The target was a DUF2185 domain-containing protein from Comamonadaceae.

Target sequence: MTWNFLQPRNLAVITTNRVVAGENEVLHVSHDEDDGGWQFLDGAAFAEADALVVGLGRMIDSDPTLAELADLPEGFVAKRRSKSDAWVRERRV

Starting nanobody, numbered sequentially along the chain: QVQLVESGGGLVQAGGSLRLSCAASGSSLSIDSVGWYRQAPGKQRELVAAILSRGRKFYADSVKGRFTLSRDNAKNTVYLQMNSLKPEDTAVYYCNVDFEEDYWGQGTQVTVSS

All structures and binding effects described here were predicted by computation, and none was measured at the bench.

## Mutant 1

The starting binder received aspartate in place of Ser33 (CDR1) and asparagine in place of Glu100 (CDR3). It had no reliable pose, so neither old residue had known partners. Carrying both mutations, it was predicted to bind less well. The mutant could not be placed reliably either, leaving no contacts to explain the loss, and the starting design remained the template.

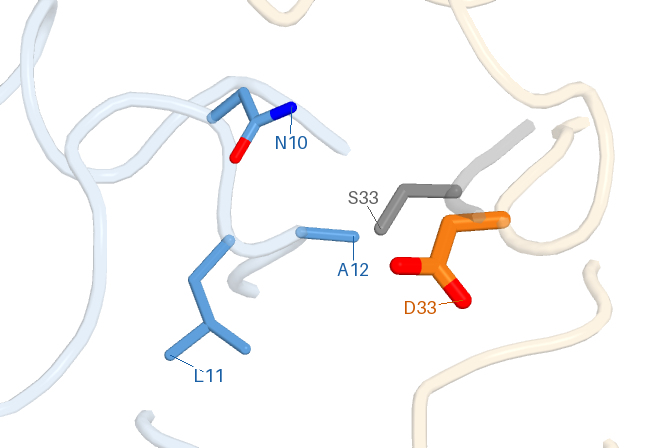
Aspartate in place of binder Ser33 with target Asn10, Leu11 and Ala12, showing the old side chain in gray, the new one in orange and the target's residues in blue. Each close-up shows one of several predicted models, with close polar atoms joined by dashes; the text goes by what most predictions agree on, which may be fewer bonds.

## Mutant 2

Proline went in place of Ser33 and tyrosine in place of Phe58 (CDR2), again with no known partners for the old residues. There was reason to expect stronger binding, and this became the template. A definite pose emerged, with Pro33 against the target's Asn10 and Ala12 and Tyr58 hydrogen-bonded to its Glu48. Proline may have stiffened the loop, and tyrosine offered a hydroxyl that phenylalanine lacks, but their contributions could not be separated.

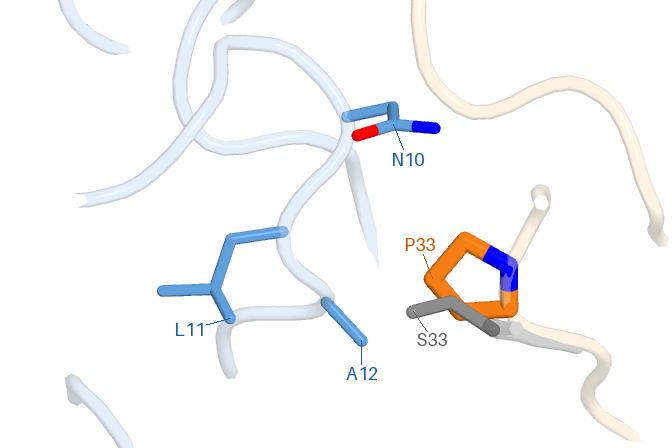
Proline in place of binder Ser33, with target Asn10, Leu11 and Ala12.

## Mutant 3

This mutant had isoleucine in place of Lys57 (CDR2) and proline in place of Asp102 (CDR3). Neither old residue touched the target consistently. For predicted binding the pair was beneficial, and both were carried forward. Ile57 still had no regular partner, while Pro102 rested against the target's helical Arg58. That contact may have helped, though neither mutation was tested alone.

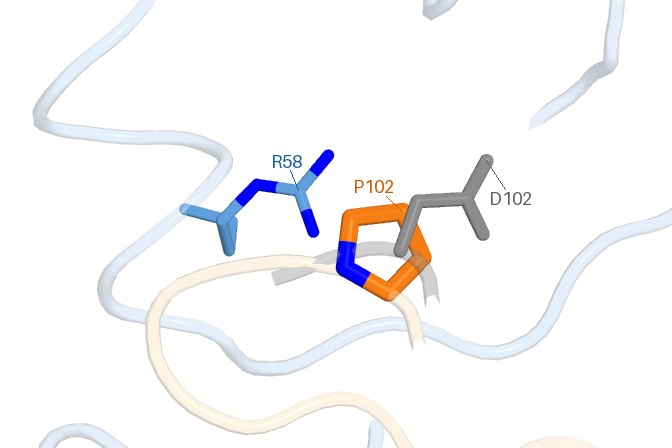
Proline in place of binder Asp102, with target Arg58.

## Mutant 4

Leucine was put in place of Arg54, a CDR2 residue that lay against the target's Asp35 and formed a salt bridge with its Glu74. The complex was predicted to form far less readily, so the template was kept. The pose became uncertain. Leucine has neither the reach nor the charge to engage these acidic loops, which suggested that the arginine was an anchor.

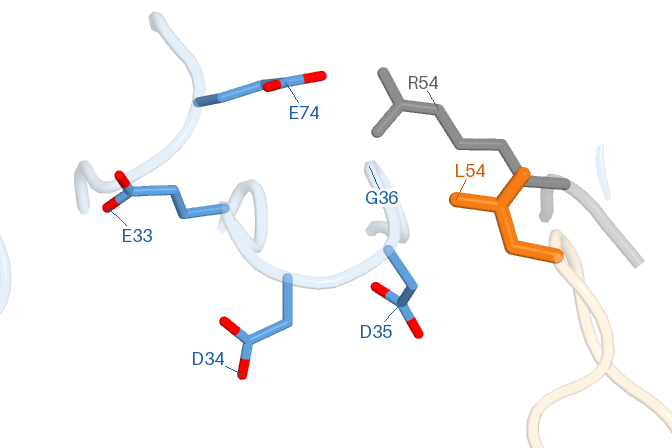
Leucine in place of binder Arg54, with target Glu33, Asp34, Asp35, Gly36 and Glu74.

## Mutant 5

Here proline stood in place of Tyr58, which had hydrogen-bonded to the target's Glu48, and tyrosine in place of Asn96 (CDR3), which had only grazed its Val53. Introduced into the template, they produced a large loss in computed binding and were dropped. No dependable pose remained. Proline removed the hydroxyl and could have distorted the backbone, while a ring at 96 may have crowded the interface; either might have sufficed.

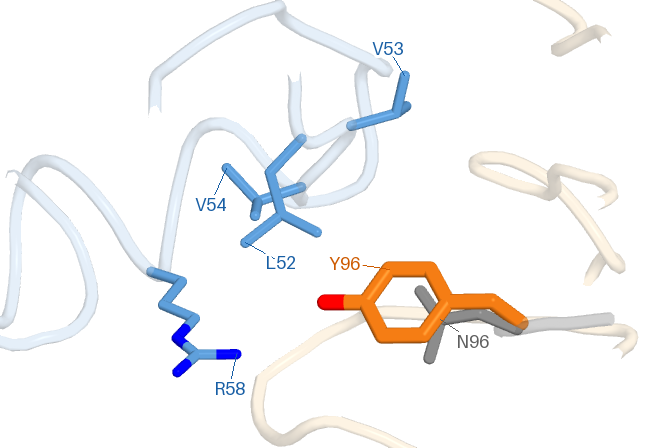
Tyrosine in place of binder Asn96, with target Leu52, Val53, Val54 and Arg58.

## Mutant 6

The mutations were phenylalanine in place of Asp32 (CDR1) and aspartate in place of Asn96. Asp32 had hydrogen-bonded to the target's Asn10, and Asn96 had just brushed its Val53. The double change hurt predicted binding badly, and the template stood. Neither new residue held a lasting contact. Bulk at 32 or a charge near the hydrophobic valine could have been responsible, but the contacts did not settle it.

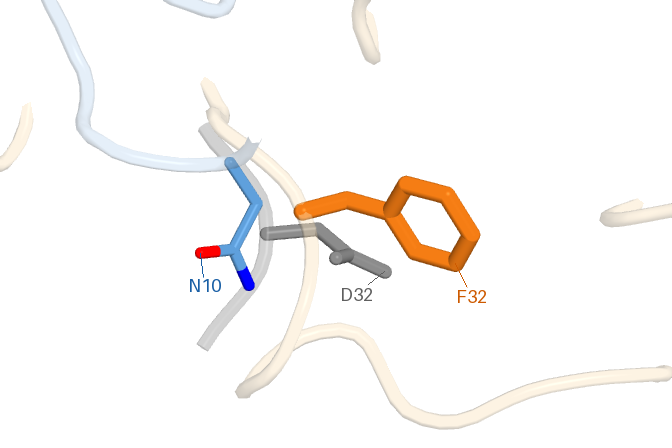
Phenylalanine in place of binder Asp32, with target Asn10.

## Mutant 7

Valine went in place of Asp32, the partner of target Asn10, and phenylalanine in place of Pro33, which by now touched the target's Asn10, Ala12, Val54 and Gly55. Carrying these, the binder was impaired in modelled binding, and neither was kept.

Val32 leaned on Asn10 without a hydrogen bond, and Phe33 retained proline's partners while also reaching the target's Val53. Binder Asp98 gained a backbone-to-backbone hydrogen bond with target Gly55, but binder Ala50 lost Val53. The larger ring may have shifted the fit, although valine's part was unresolved.

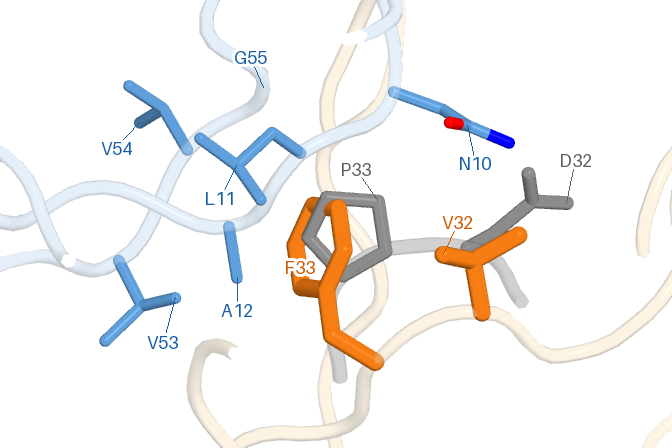
Phenylalanine in place of binder Pro33 and valine in place of Asp32, with target Asn10 to Ala12 and Val53 to Gly55.

## Mutant 8

Leucine was tried in place of Pro102, which had rested against the target's Arg58. There was reason to expect tighter binding, and the mutant became the template. Leu102 had no persistent partner in this model, so the contacts did not explain the gain. Releasing proline's constraint on the CDR3 backbone was one possibility.

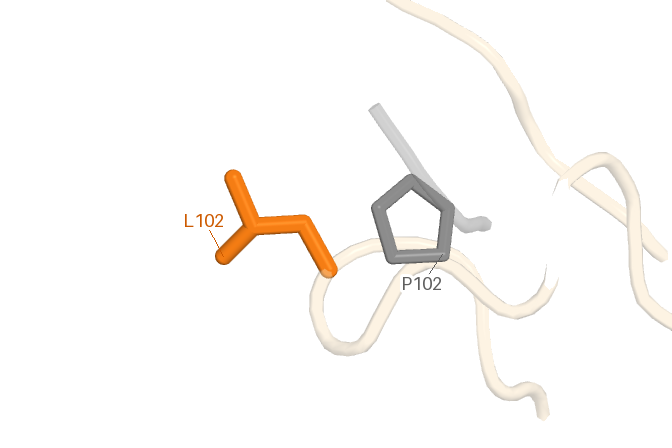
Leucine in place of binder Pro102, with the old binder laid onto the new pose and no target residue close enough to be drawn.

## Mutant 9

Phenylalanine was put in place of Asp98 (CDR3). The aspartate had hydrogen-bonded to the backbone of the target's Gly55, and lay against its Arg58, making a hydrogen bond there through its own backbone. For predicted binding the mutation was very harmful, and it was discarded. The binder could no longer be placed with confidence. A bulky ring without a carboxylate probably suited neither the space nor its polar partners.

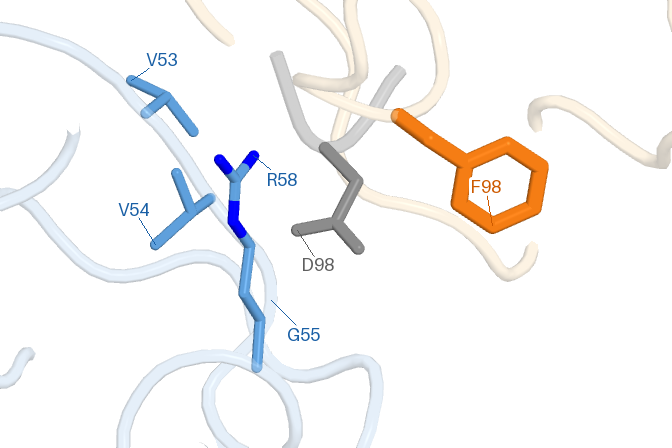
Phenylalanine in place of binder Asp98, with target Val53, Val54, Gly55 and Arg58.

## Mutant 10

With glutamate in place of Asp98, the residue engaging the target's Gly55 and Arg58 kept its charge and grew by a methylene. The complex was predicted to form much less readily, and the template was unchanged. Yet Glu98 still bonded to the Gly55 backbone, touched the target's Val54 and Arg58, and made a salt bridge with the latter. These contacts gave no hint of the loss; perhaps the longer chain could make them only under strain.

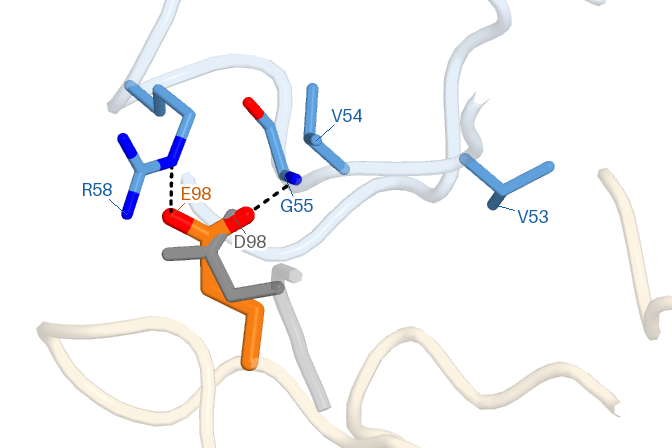
Glutamate in place of binder Asp98, with target Val53, Val54, Gly55 and Arg58.

## Mutant 11

Alanine went in place of Asp32, which had hydrogen-bonded to the target's Asn10. Introduced into the template, it produced a gain in predicted binding and was carried forward.

Ala32 made no regular contact, and binder Pro33 also let go of Asn10. The framework, however, engaged more closely: Arg45 hydrogen-bonded to the target's Asn17, Glu46 met its Glu48, and Leu47 bonded to Glu48 backbone to backbone. A small, neutral residue may have let the whole nanobody settle better. The old hydrogen bond was apparently dispensable, so its loss alone was unlikely to explain mutants 6 and 7.

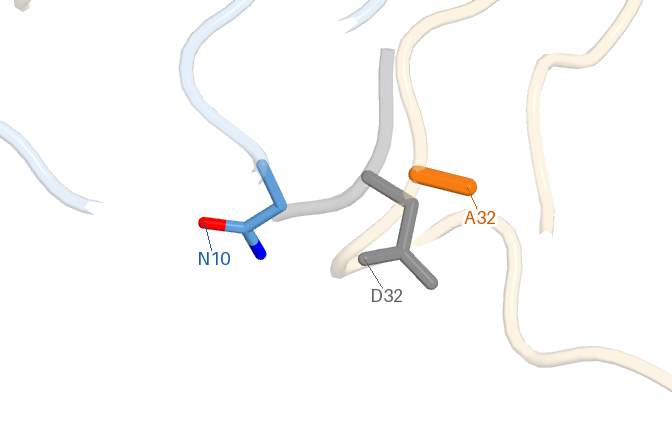
Alanine in place of binder Asp32, with target Asn10.

## Mutant 12

This mutant had isoleucine in place of Ala50, a CDR2 residue in contact with Val53 on a target strand. The change severely hurt computed binding and was not kept. Ile50 reached the target's Ile14 as well as Val53, and binder Pro33 picked up target Gly55. However, the binder's Leu47 and Leu52 both lost Val53, and its Glu46 lost target Glu48. The branched side chain probably acted as a wedge, holding its neighbours off the surface.

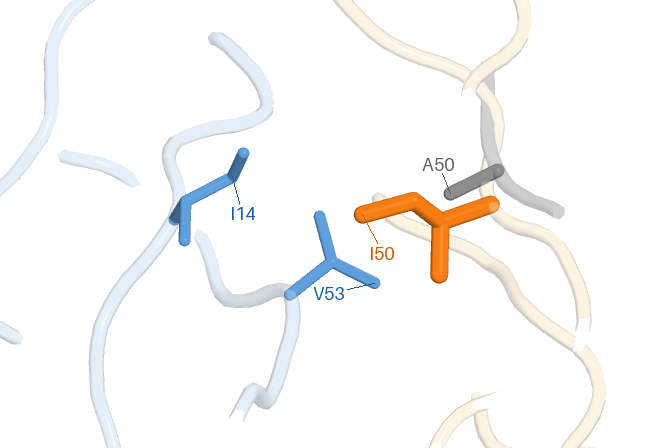
Isoleucine in place of binder Ala50, with target Ile14 and Val53.

## Mutant 13

Alanine in place of Pro33 was combined with isoleucine in place of Asp98. Pro33 had touched the target's Ala12 and Val54. In this template Asp98 touched Val54, bonded to the backbone of target Gly55 and formed a salt bridge with target Arg58. Carrying both mutations, the binder was greatly impaired in predicted binding, and the template was retained. No trustworthy pose was found. Losing the carboxylate was a plausible cause, given mutant 9, but a looser CDR1 could have contributed.

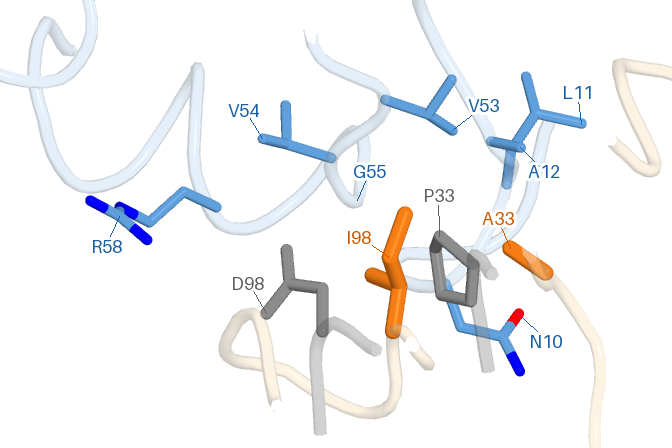
Isoleucine in place of binder Asp98 and alanine in place of Pro33, with target Asn10 to Ala12, Val53 to Gly55 and Arg58.

## Mutant 14

Glutamate in place of Asp98 was tried on the Ala32 template, where the aspartate engaged the target's Val54, Gly55 and Arg58. There was reason to expect much weaker binding, so aspartate stayed. Glu98 reproduced those contacts, salt bridge included, while binder Leu102 gained target Val54 and binder Tyr58 lost target Phe46. Together with mutant 10, this suggested that length mattered here even when the charge was preserved.

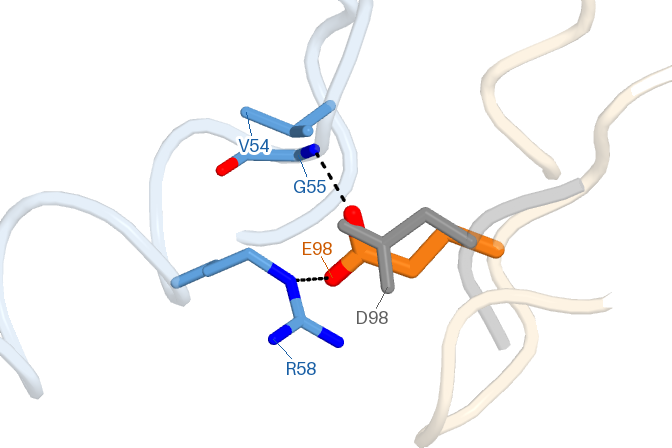
Glutamate in place of binder Asp98, with target Val54, Gly55 and Arg58.

## Mutant 15

Aspartate went in place of the binder's Leu52 (CDR2), which had nestled against the target's Ile14 and Val53. For modelled binding it was very harmful, and leucine was retained.

Asp52 instead touched the target's Leu11 and Ala12, hydrogen-bonding to the Ala12 backbone. Binder Pro33 gained target Asn10 and Gly55, and binder Gln44 gained target Ala49. Meanwhile the binder's Glu46 and Leu47 lost their interactions with target Glu48, and its Ser53 lost a bond to target Asp35. A carboxylate was presumably unwelcome on the hydrophobic patch and shifted the pose.

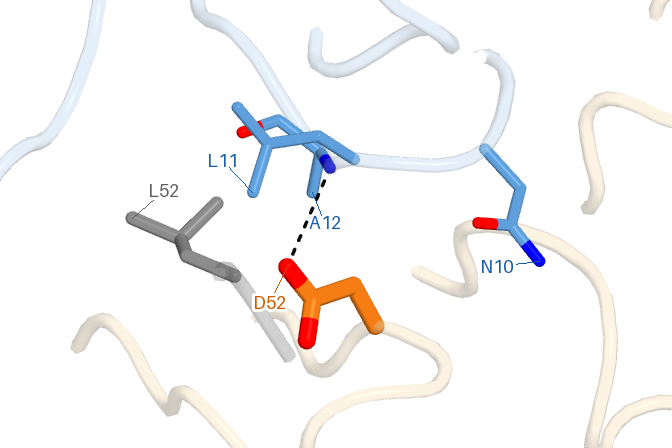
Aspartate in place of binder Leu52, with target Asn10, Leu11 and Ala12, and the old binder laid onto the new pose.

## Mutant 16

Asparagine was put in place of Ser53, a CDR2 residue hydrogen-bonded to the backbone of the target's Asp35. The complex was predicted to form about as readily as before, and the template kept its serine. Asn53 preserved the bond and added contact with the target's Leu11, while binder Glu46 lost target Glu48. Either small polar side chain seemed able to serve.

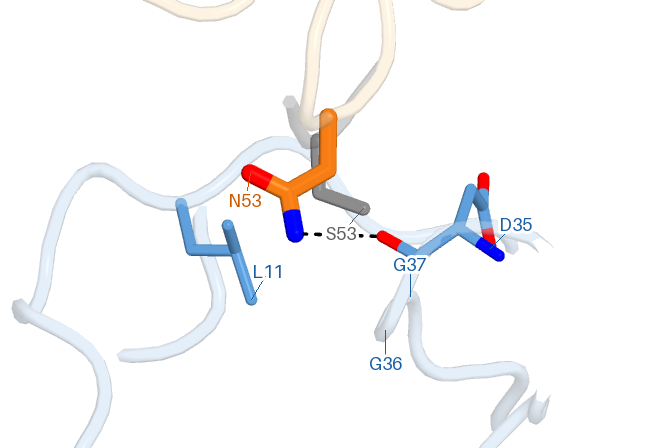
Asparagine in place of binder Ser53, with target Leu11, Asp35, Gly36 and Gly37.

## Mutant 17

Phenylalanine in place of Asn96 came with glutamate in place of Asp98. Asn96 had skimmed the target's Leu52 and Val53, and Asp98 had held its Val54, Gly55 and Arg58. Introduced into the template, the pair produced a large loss in predicted binding and was rejected. The pose was no longer well defined. Glutamate alone had been costly without dissolving the pose, so the ring at 96 may have added crowding.

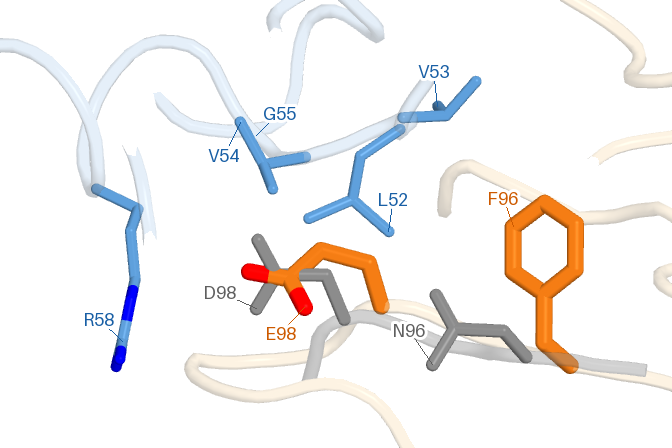
Glutamate in place of binder Asp98 and phenylalanine in place of Asn96, with target Leu52 to Gly55 and Arg58.

## What the predictions favored

The best design was mutant 11, which differed from the start by Ala32, Pro33, Ile57, Tyr58 and Leu102. It had a confidently modelled interface and was predicted to bind far better than the starting nanobody.

Final sequence: QVQLVESGGGLVQAGGSLRLSCAASGSSLSIAPVGWYRQAPGKQRELVAAILSRGRIYYADSVKGRFTLSRDNAKNTVYLQMNSLKPEDTAVYYCNVDFEELYWGQGTQVTVSS

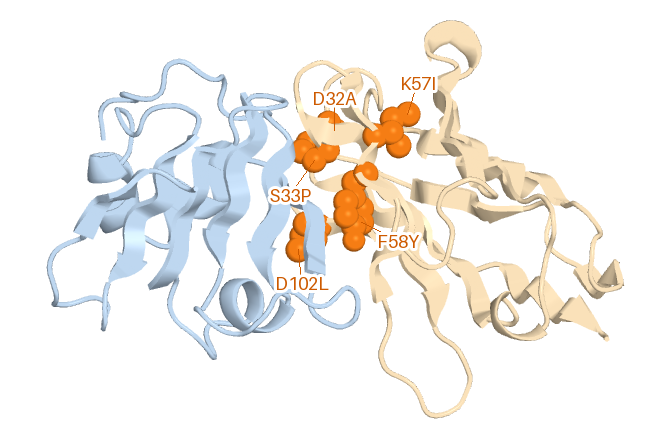
The whole final complex, with the target in pale blue, the binder in pale orange and the side chains that differ from the start as orange spheres.

The predictions favored a close hydrophobic fit over the target's strands around Ala12, Ile14 and Leu52 to Val54. The binder supplied this with a compact Pro33, a small Ala50 and a nonpolar Leu52, supported by framework Tyr37, Leu47 and Trp104.

Around that patch, they favored matched charges and hydrogen bonds. The binder's Arg54 and Arg56 paired with the target's Glu74 and Asp35, and its short, acidic Asp98 engaged target Gly55 and Arg58, which Leu102 also touched in the final model. Binder Tyr58 offered a ring to target Phe46 and a hydroxyl to Glu48. At binder position 53 either serine or asparagine served, and at 32 a small neutral residue did best.

The changes to avoid, on these predictions, were extra bulk at binder position 50, an acid at 52, loss of the arginine at 54, and replacement of Asp98, even by glutamate. Aromatics at 32, 33 or 96, aspartate at 33 or 96 and proline at 58 were also suspect, although each was tested only alongside another mutation.